Client: This site on a nucleotide pyrophosphohydrolase from unclassified Candidatus Saccharibacteria puts a cluster of helical carboxylates beside a loop bearing aromatic rings. How does an antibody Fv satisfy both charged and nonpolar surfaces?

The target sequence: MSDVTDLQKRAMLLRERYNEINDRNGYARWNGQDYTSGLVGDVGDLIKIVMAKENKRSGSDIDDKLRHELGDILWSLFVIAETYNINLEQAFYQTMQELEQRLAA

The starting Fv: VH: QVQLVESGGGLVKPGGSLRLSCAASGFKIRKAPSSWVRQAPGKGLEWVGRINPQPAGSTTDYAAPVKGRFTFSRDDSKNTLYLQMSSLKTEDTALYYCTTPVASPDYYGDDEIYWGQGTLVTVSS VL: DIQMTQSPSSLSASVGDRVTITCRASQSIGSYLNWYQQKPGKAPKFLIYAASKLAGGVPSRFRGSGSGTDFTLTISSLQPEDFATYYCQQLYSRLRTFGQGTKVEIK

Structure prediction before any mutation:
Amino acid sequence: MSDVTDLQKRAMLLRERYNEINDRNGYARWNGQDYTSGLVGDVGDLIKIVMAKENKRSGSDIDDKLRHELGDILWSLFVIAETYNINLEQAFYQTMQELEQRLAA
Amino acid sequence: QVQLVESGGGLVKPGGSLRLSCAASGFKIRKAPSSWVRQAPGKGLEWVGRINPQPAGSTTDYAAPVKGRFTFSRDDSKNTLYLQMSSLKTEDTALYYCTTPVASPDYYGDDEIYWGQGTLVTVSS
Amino acid sequence: DIQMTQSPSSLSASVGDRVTITCRASQSIGSYLNWYQQKPGKAPKFLIYAASKLAGGVPSRFRGSGSGTDFTLTISSLQPEDFATYYCQQLYSRLRTFGQGTKVEIK
């Protein structure tokens, strides 16, 4: 199993933890639209962190927030991909191959 | 570490307004459902309402005694919940808690329902 | 709204006693019931979820049981740190409600 495919599989273990928390607290499990909406929020957080880093000196707190936010975004992409039966590594390679062919033409 | 800290309580006259804050750390408040619970002095716990996470639409639910007078909101850039109270009555006098279920950041750790220490609202002539 | 009625309102007990607290819902709530412990001057502490499952770090002397409308919290051997007020909460309805509380006092 490749590193990326392994990470996508691991992301689903955490999603199951969130499903269990929602179940026991009487909340609906999140669907693909909810995860996609959450990704938009994650990107919003990322923009603010990047603006703070560009406008202020970096520090361990801002750098830690940036690392964490990029991790959250990647996790959200893996969850969305899995929800719709997309292997994200394969999708990335296929997309790159198509773009590279167009540029070589 | 997960922590919730309420603030903004104080003394206010009936009919007045007050805004409470709940500052979260150690997790993203945007992604968690959060509730407000109050406790009148010497009395039991009373659920006030909830704000759902942003991925689920940030919808709100209010207990009947406060519906139309209380408004929940969230400022995700400050990782903070707000409770705007208006048309306050003496029966709103209570210690106000925010509370949130949070998944453990450790893969093998235990999940928990976190509570702040509360902020006191006194509504008195 | 779903009303939650706890019994008794208070009780006195000694260290080592078996303590039983009941909680009754005005309609069936399945197993959507939490228990909380609250000591004076402190925020409530999450104790039991899904009627019977212990929260992390909760001693095994605590036991929850029941489903539908009738629920029980049992402390098999009361310890000094267990003197507190206990609340049930239903999570079946979108509008959550607590029981009125049961105060467990030292005899």

Consultant: Initially, K28, R30 and K31 in CDR-H1 of the heavy chain (HC) face the acidic cluster of target D42, D45, E69 and D72. HC P33 and R50 lie against target Y27, and HC P53 and P55 against target W30. CDR-H3 and the light chain (LC) cover the region around target R24 and N25. Numbering is sequential along each chain. All structures and outcomes here are computed, with no experimental measurements behind them.

Client: How does the mutant HC P53->Q/E112->Q fare?

Consultant: It ranks far lower, and no reliable bound arrangement emerges. HC P53 in CDR-H2 rests against target W30, while HC E112 in CDR-H3 has no consistent partner. Losing the proline's ring contact and rigidity is a plausible cause, though the two substitutions cannot be separated. The start remains the working design.

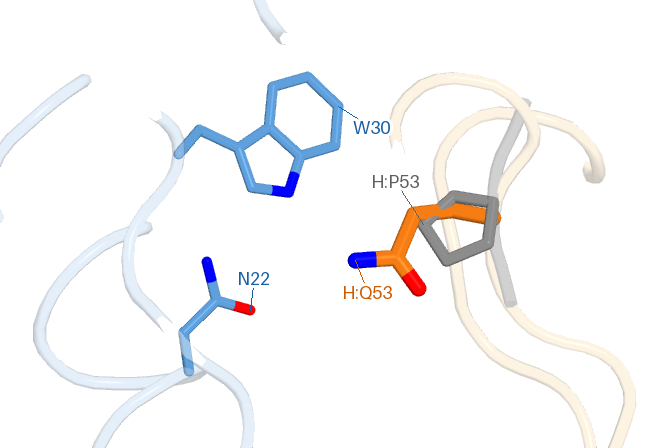
HC P53->Q near target N22 and W30, with the old side chain gray, the new one orange and target residues blue. Dashes in these pictures mark polar contacts in a single prediction; the discussion ignores those that don't recur across predictions.

Client: What about HC R30->F?

Consultant: This one is far inferior by the score, with no trustworthy placement on the target. The arginine forms salt bridges with target D42 and D45, hydrogen-bonds to the G38 backbone and lies against G41. Phenylalanine offers neither charge nor a hydrogen-bond donor, so it presumably leaves those polar groups unsatisfied.

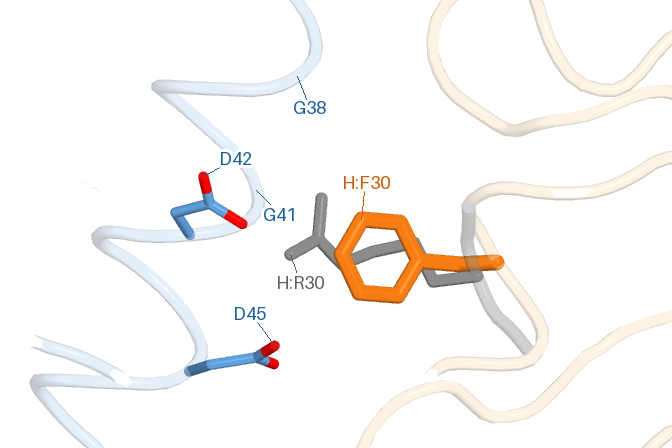
HC R30->F overlaid on the earlier design's pose, with target G38, G41, D42 and D45.

Client: And LC L91->I, in CDR-L3?

Consultant: It ranks about level and is not kept. Either isomer sits against target N25, suggesting that the branch point matters little. Elsewhere, HC K31 loses its salt bridge to target D72 without evident cost.

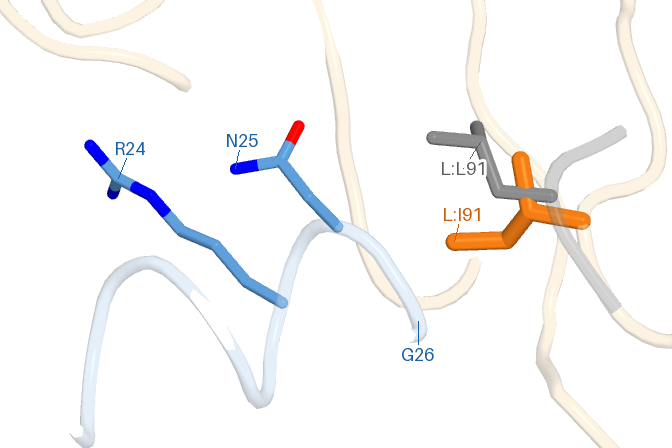
LC L91->I beside target R24, N25 and G26.

Client: What does HC K28->R/V102->P do?

Consultant: The prediction is essentially a tie, so the working design stands. Arginine keeps the lysine's salt bridges to target D42, D45, E69 and D72, so either cation seems acceptable. HC P102 reaches target N25, where valine has no lasting contact, but other interactions disappear, including the salt bridge from HC D111 to target R17.

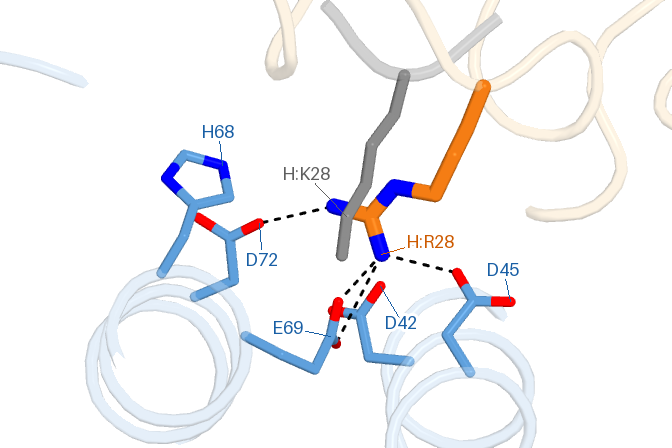
HC K28->R among target D42, D45, H68, E69 and D72.

Client: How about HC P53->I with LC Y49->R?

Consultant: That mutant comes out far behind, and its docking is too uncertain to interpret. It removes the proline from target W30 and a framework tyrosine from target R24. Isoleucine may not preserve the loop's shape, and the new arginine may repel target R24. Either could be responsible.

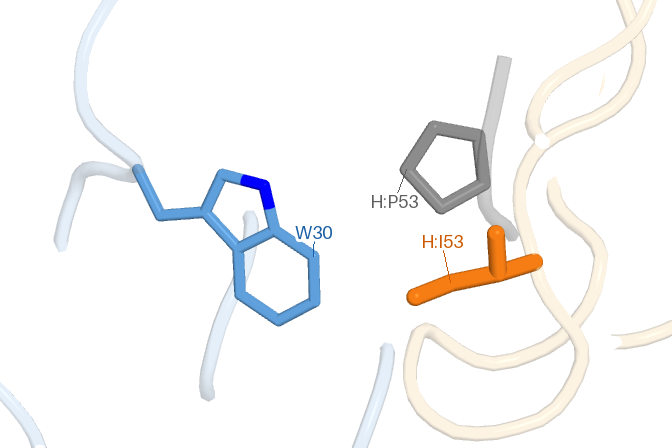
HC P53->I next to target W30.

Client: What happens with HC A56->K, in CDR-H2?

Consultant: It ranks higher and becomes the working design. Alanine only grazes target D34. Lysine forms a salt bridge with it, hydrogen-bonds to the target R29 backbone, and lays its chain along A28 and W30. A long hydrocarbon stem with a charged tip seems well matched to this junction of loop and acidic helix. HC K31 also gains contact with target W30, though it loses target D72.

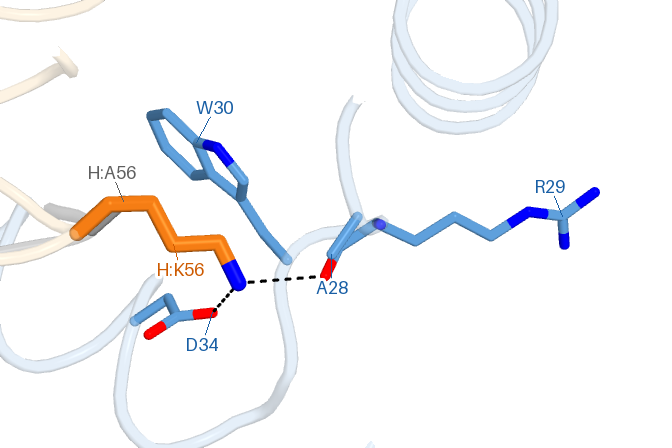
HC A56->K with target A28, R29, W30 and D34.

Client: And HC S35->F, in CDR-H1?

Consultant: It is inferior by the score and is dropped. Phenylalanine makes fuller contact with target Y27 than serine does, but HC K56 loses its hydrogen bond to target R29 and its contact with W30. The bulky ring may disturb how the target loop sits.

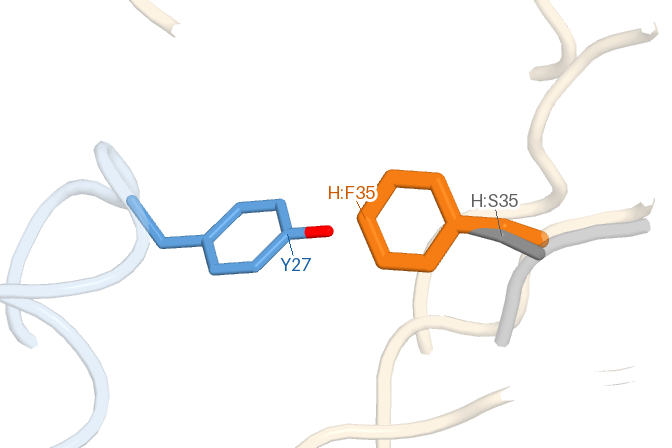
HC S35->F beside target Y27.

Client: What of HC V102->L?

Consultant: The ranking hardly moves, and valine stays. Leucine just brushes target I21, where valine has no steady partner. This CDR-H3 position appears peripheral.

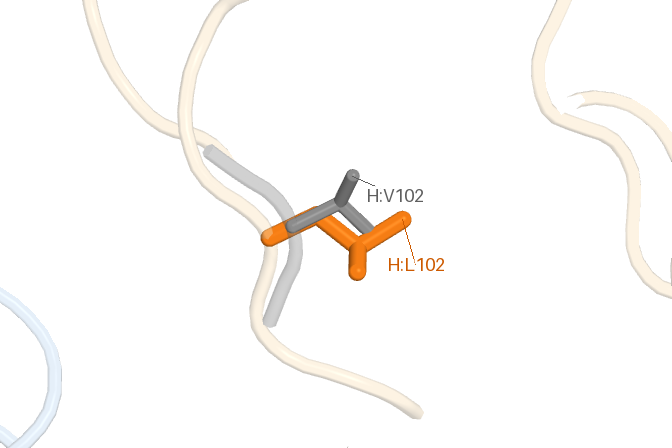
HC V102->L, with no target residue close enough to draw.

Client: How does HC N52->L with LC L91->I compare?

Consultant: It comes out ahead in the prediction, and both substitutions are carried forward. In CDR-H2, asparagine scarcely reaches target Y27, whereas leucine settles against it, offering a nonpolar surface suited to an aromatic ring. LC I91 keeps the contact with target N25. Since LC L91->I alone is neutral in the starting design, HC L52 is the likelier contributor, though it is not tested separately.

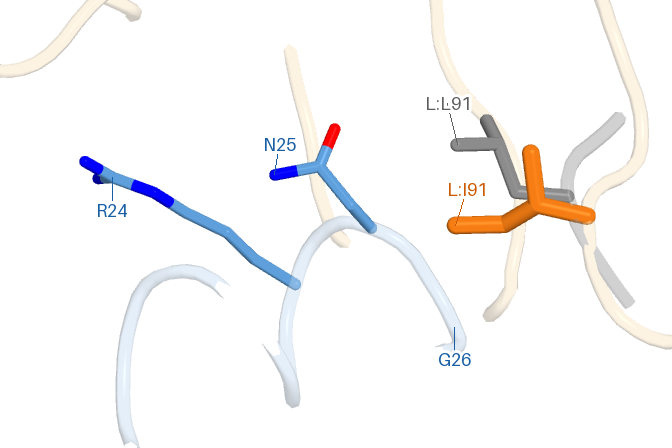
LC L91->I near target R24, N25 and G26.

Client: And HC S35->T/D106->T?

Consultant: It is about even by the score and is not adopted. Threonine at HC 35 skims target Y27 just as serine does, so another small hydroxyl side chain seems tolerated. Neither residue at HC 106 engages the target consistently.

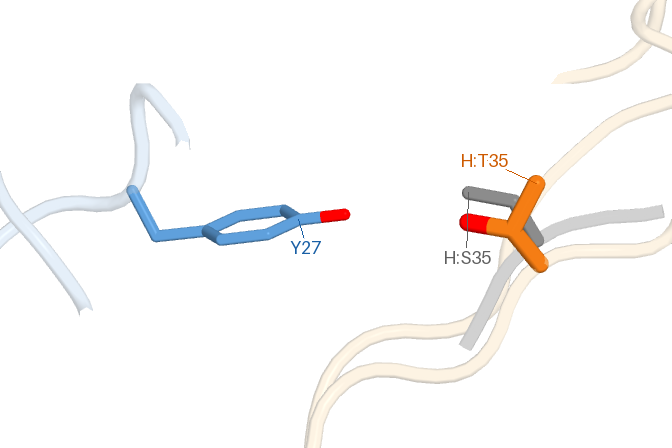
HC S35->T alongside target Y27.

Client: What about HC P53->S/K56->S?

Consultant: That ranks lower, so both residues stay as they are. HC S53 retains only a glancing contact with target W30. HC S56 hydrogen-bonds to W30 but gives up the lysine's salt bridge to target D34, its bond to the R29 backbone and its nonpolar contacts. The serines are probably too short to cover this patch, though their shares of the loss are unknown.

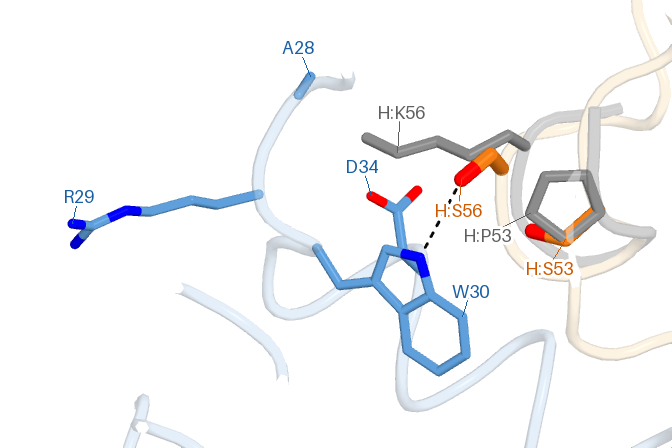
HC K56->S and P53->S with target A28, R29, W30 and D34.

Client: How does LC R96->Q, in CDR-L3, do?

Consultant: It falls behind in the prediction and is set aside. Arginine hydrogen-bonds to the backbone of target N25 and G26, while the shorter glutamine only just reaches N25. A new hydrogen bond from HC S35 to target Y27 apparently does not compensate.

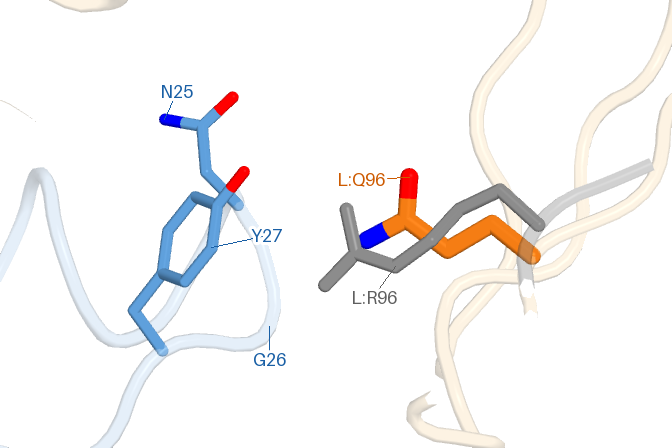
LC R96->Q facing target N25, G26 and Y27.

Client: And the pair LC Y32->R/R96->Q?

Consultant: This mutant is superior by the score and becomes the working design. Here LC Q96 does hydrogen-bond to the target N25 backbone. HC S35 bonds to target Y27, HC P101 gains contact with that ring, and HC I113 meets target N25. Because LC R96->Q alone ranks lower, the CDR-L1 substitution evidently matters in this combination. Yet LC R32 merely skirts target D23 and G26, much as the tyrosine skirts D23, so its own contacts do not explain the gain.

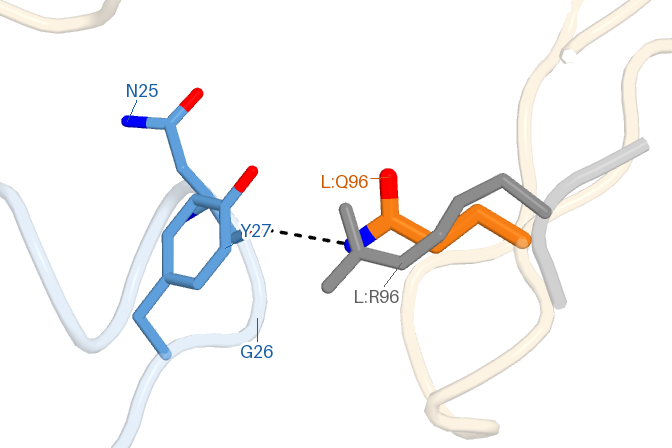
LC R96->Q, from the paired mutant, with target N25, G26 and Y27.

Client: What does HC S104->N give?

Consultant: It ranks about the same, and serine is retained. A marginal contact with target R17 disappears, which suggests that this CDR-H3 side chain contributes little.

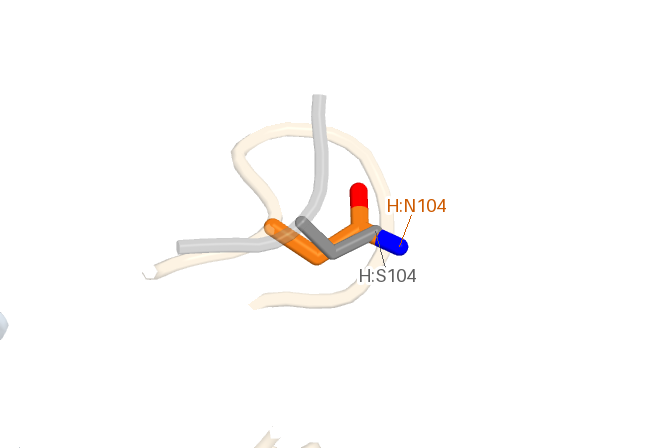
HC S104->N, with no target residue within drawing range.

Client: How about HC R30->N/K56->R?

Consultant: It ranks much lower, and no dependable complex is predicted. Asparagine cannot replace the salt bridges from HC R30 to target D42 and D45, while arginine at HC 56 preserves the charge facing target D34. Given the phenylalanine result, losing HC R30 is the stronger suspect, but HC K56->R cannot be judged independently.

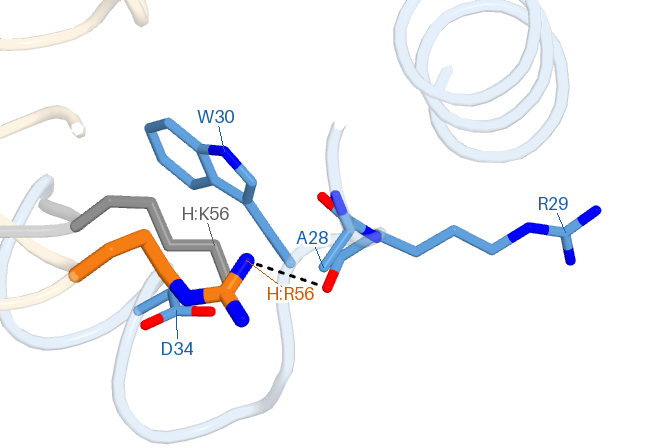
HC K56->R near target A28, R29, W30 and D34.

Client: And HC P33->E/S35->G?

Consultant: It comes out far behind, and the Fv shifts on the target. HC E33 still touches target Y27, but glycine loses the serine's hydrogen bond to it, and HC R50 and L52 both leave the ring. New contacts from HC P105 to target W30 and W75 do not make up the difference. Adding a charge and removing a hydroxyl probably spoil the pocket around the tyrosine.

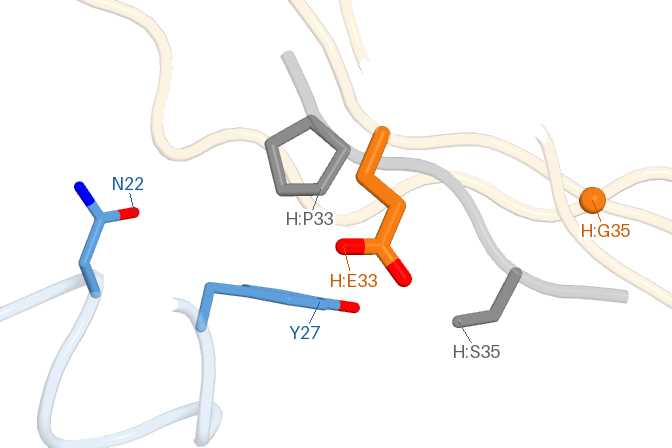
HC P33->E and S35->G with target N22 and Y27.

Client: What happens with HC S35->N/L52->T?

Consultant: By the score it is far inferior. HC N35 keeps a hydrogen bond to target Y27, but HC T52 loses the leucine's contact with the ring. The salt bridge from HC E112 to target R24 also goes, as do the bonds from LC N34 and Q96 to the target backbone. Reduced nonpolar cover of the tyrosine is a plausible cause, although the asparagine may contribute too.

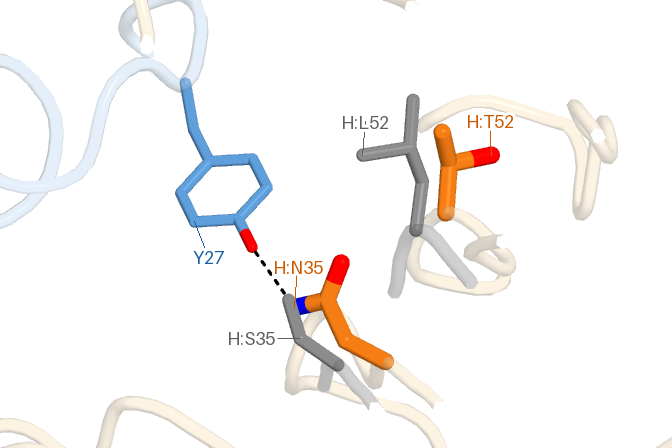
HC S35->N and L52->T around target Y27.

Client: And HC P55->S with LC Q96->N?

Consultant: It ranks lower, leaving the working design unchanged. HC S55 still meets target W30 and D34 but lacks the proline's contact with G38, and neighboring HC Q54 loses its hydrogen bond to target S37. LC N96, one methylene shorter than glutamine, no longer bonds to the target N25 backbone. Either loss could outweigh the contacts CDR-H3 gains with target L13 and R17.

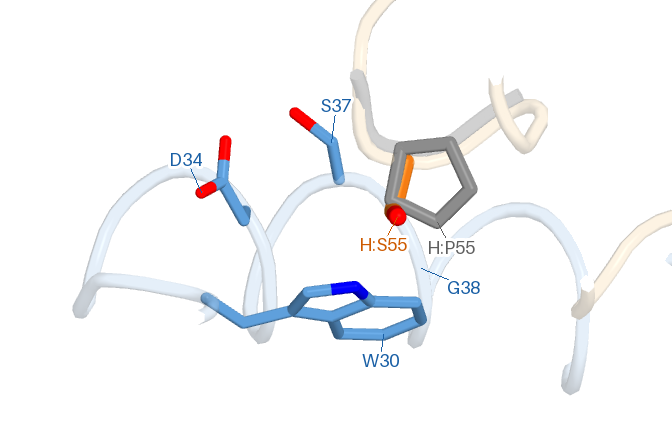
HC P55->S beside target W30, D34, S37 and G38.

Client: Which design is best overall?

Consultant: The one carrying HC N52->L/A56->K and LC Y32->R/L91->I/R96->Q. It ranks far higher than the start, and its interface is predicted with confidence.

Its sequence: VH: QVQLVESGGGLVKPGGSLRLSCAASGFKIRKAPSSWVRQAPGKGLEWVGRILPQPKGSTTDYAAPVKGRFTFSRDDSKNTLYLQMSSLKTEDTALYYCTTPVASPDYYGDDEIYWGQGTLVTVSS VL: DIQMTQSPSSLSASVGDRVTITCRASQSIGSRLNWYQQKPGKAPKFLIYAASKLAGGVPSRFRGSGSGTDFTLTISSLQPEDFATYYCQQIYSRLQTFGQGTKVEIK

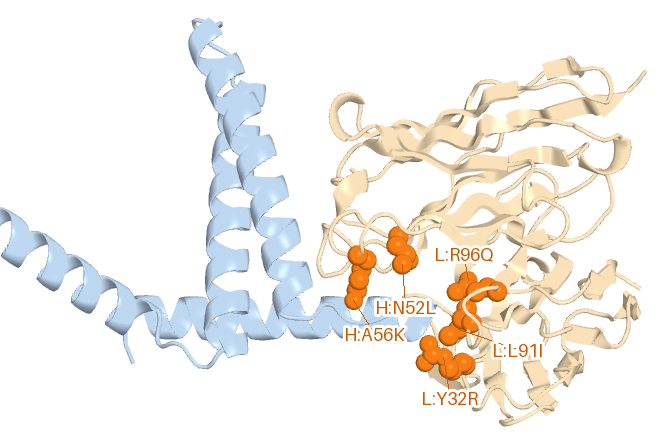
The whole final complex, with the target pale blue, the binder pale orange and side chains that differ from the start as orange spheres.

Client: So what does this target want from a binder?

Consultant: The predictions favor cations facing its acidic cluster: lysine or arginine at HC 28, arginine at HC 30, and the untested lysine at HC 31. A long lysine at HC 56 suits target D34 and the adjoining loop. For target Y27, they favor nonpolar cover from HC P33 and L52, with a small hydroxyl side chain at HC 35. For target W30, they favor keeping HC P53 and P55, although these prolines are only replaced in paired mutants. LC 96 appears to need a donor that reaches the target N25 backbone, with glutamine favored only alongside LC R32.

HC 102, 104 and 106 look tolerant, and LC 91 accepts leucine or isoleucine. The predictions argue against removing the charge at HC 30, putting a bulky ring at HC 35, or trading the nonpolar contacts around the target's aromatic rings for short polar or acidic side chains.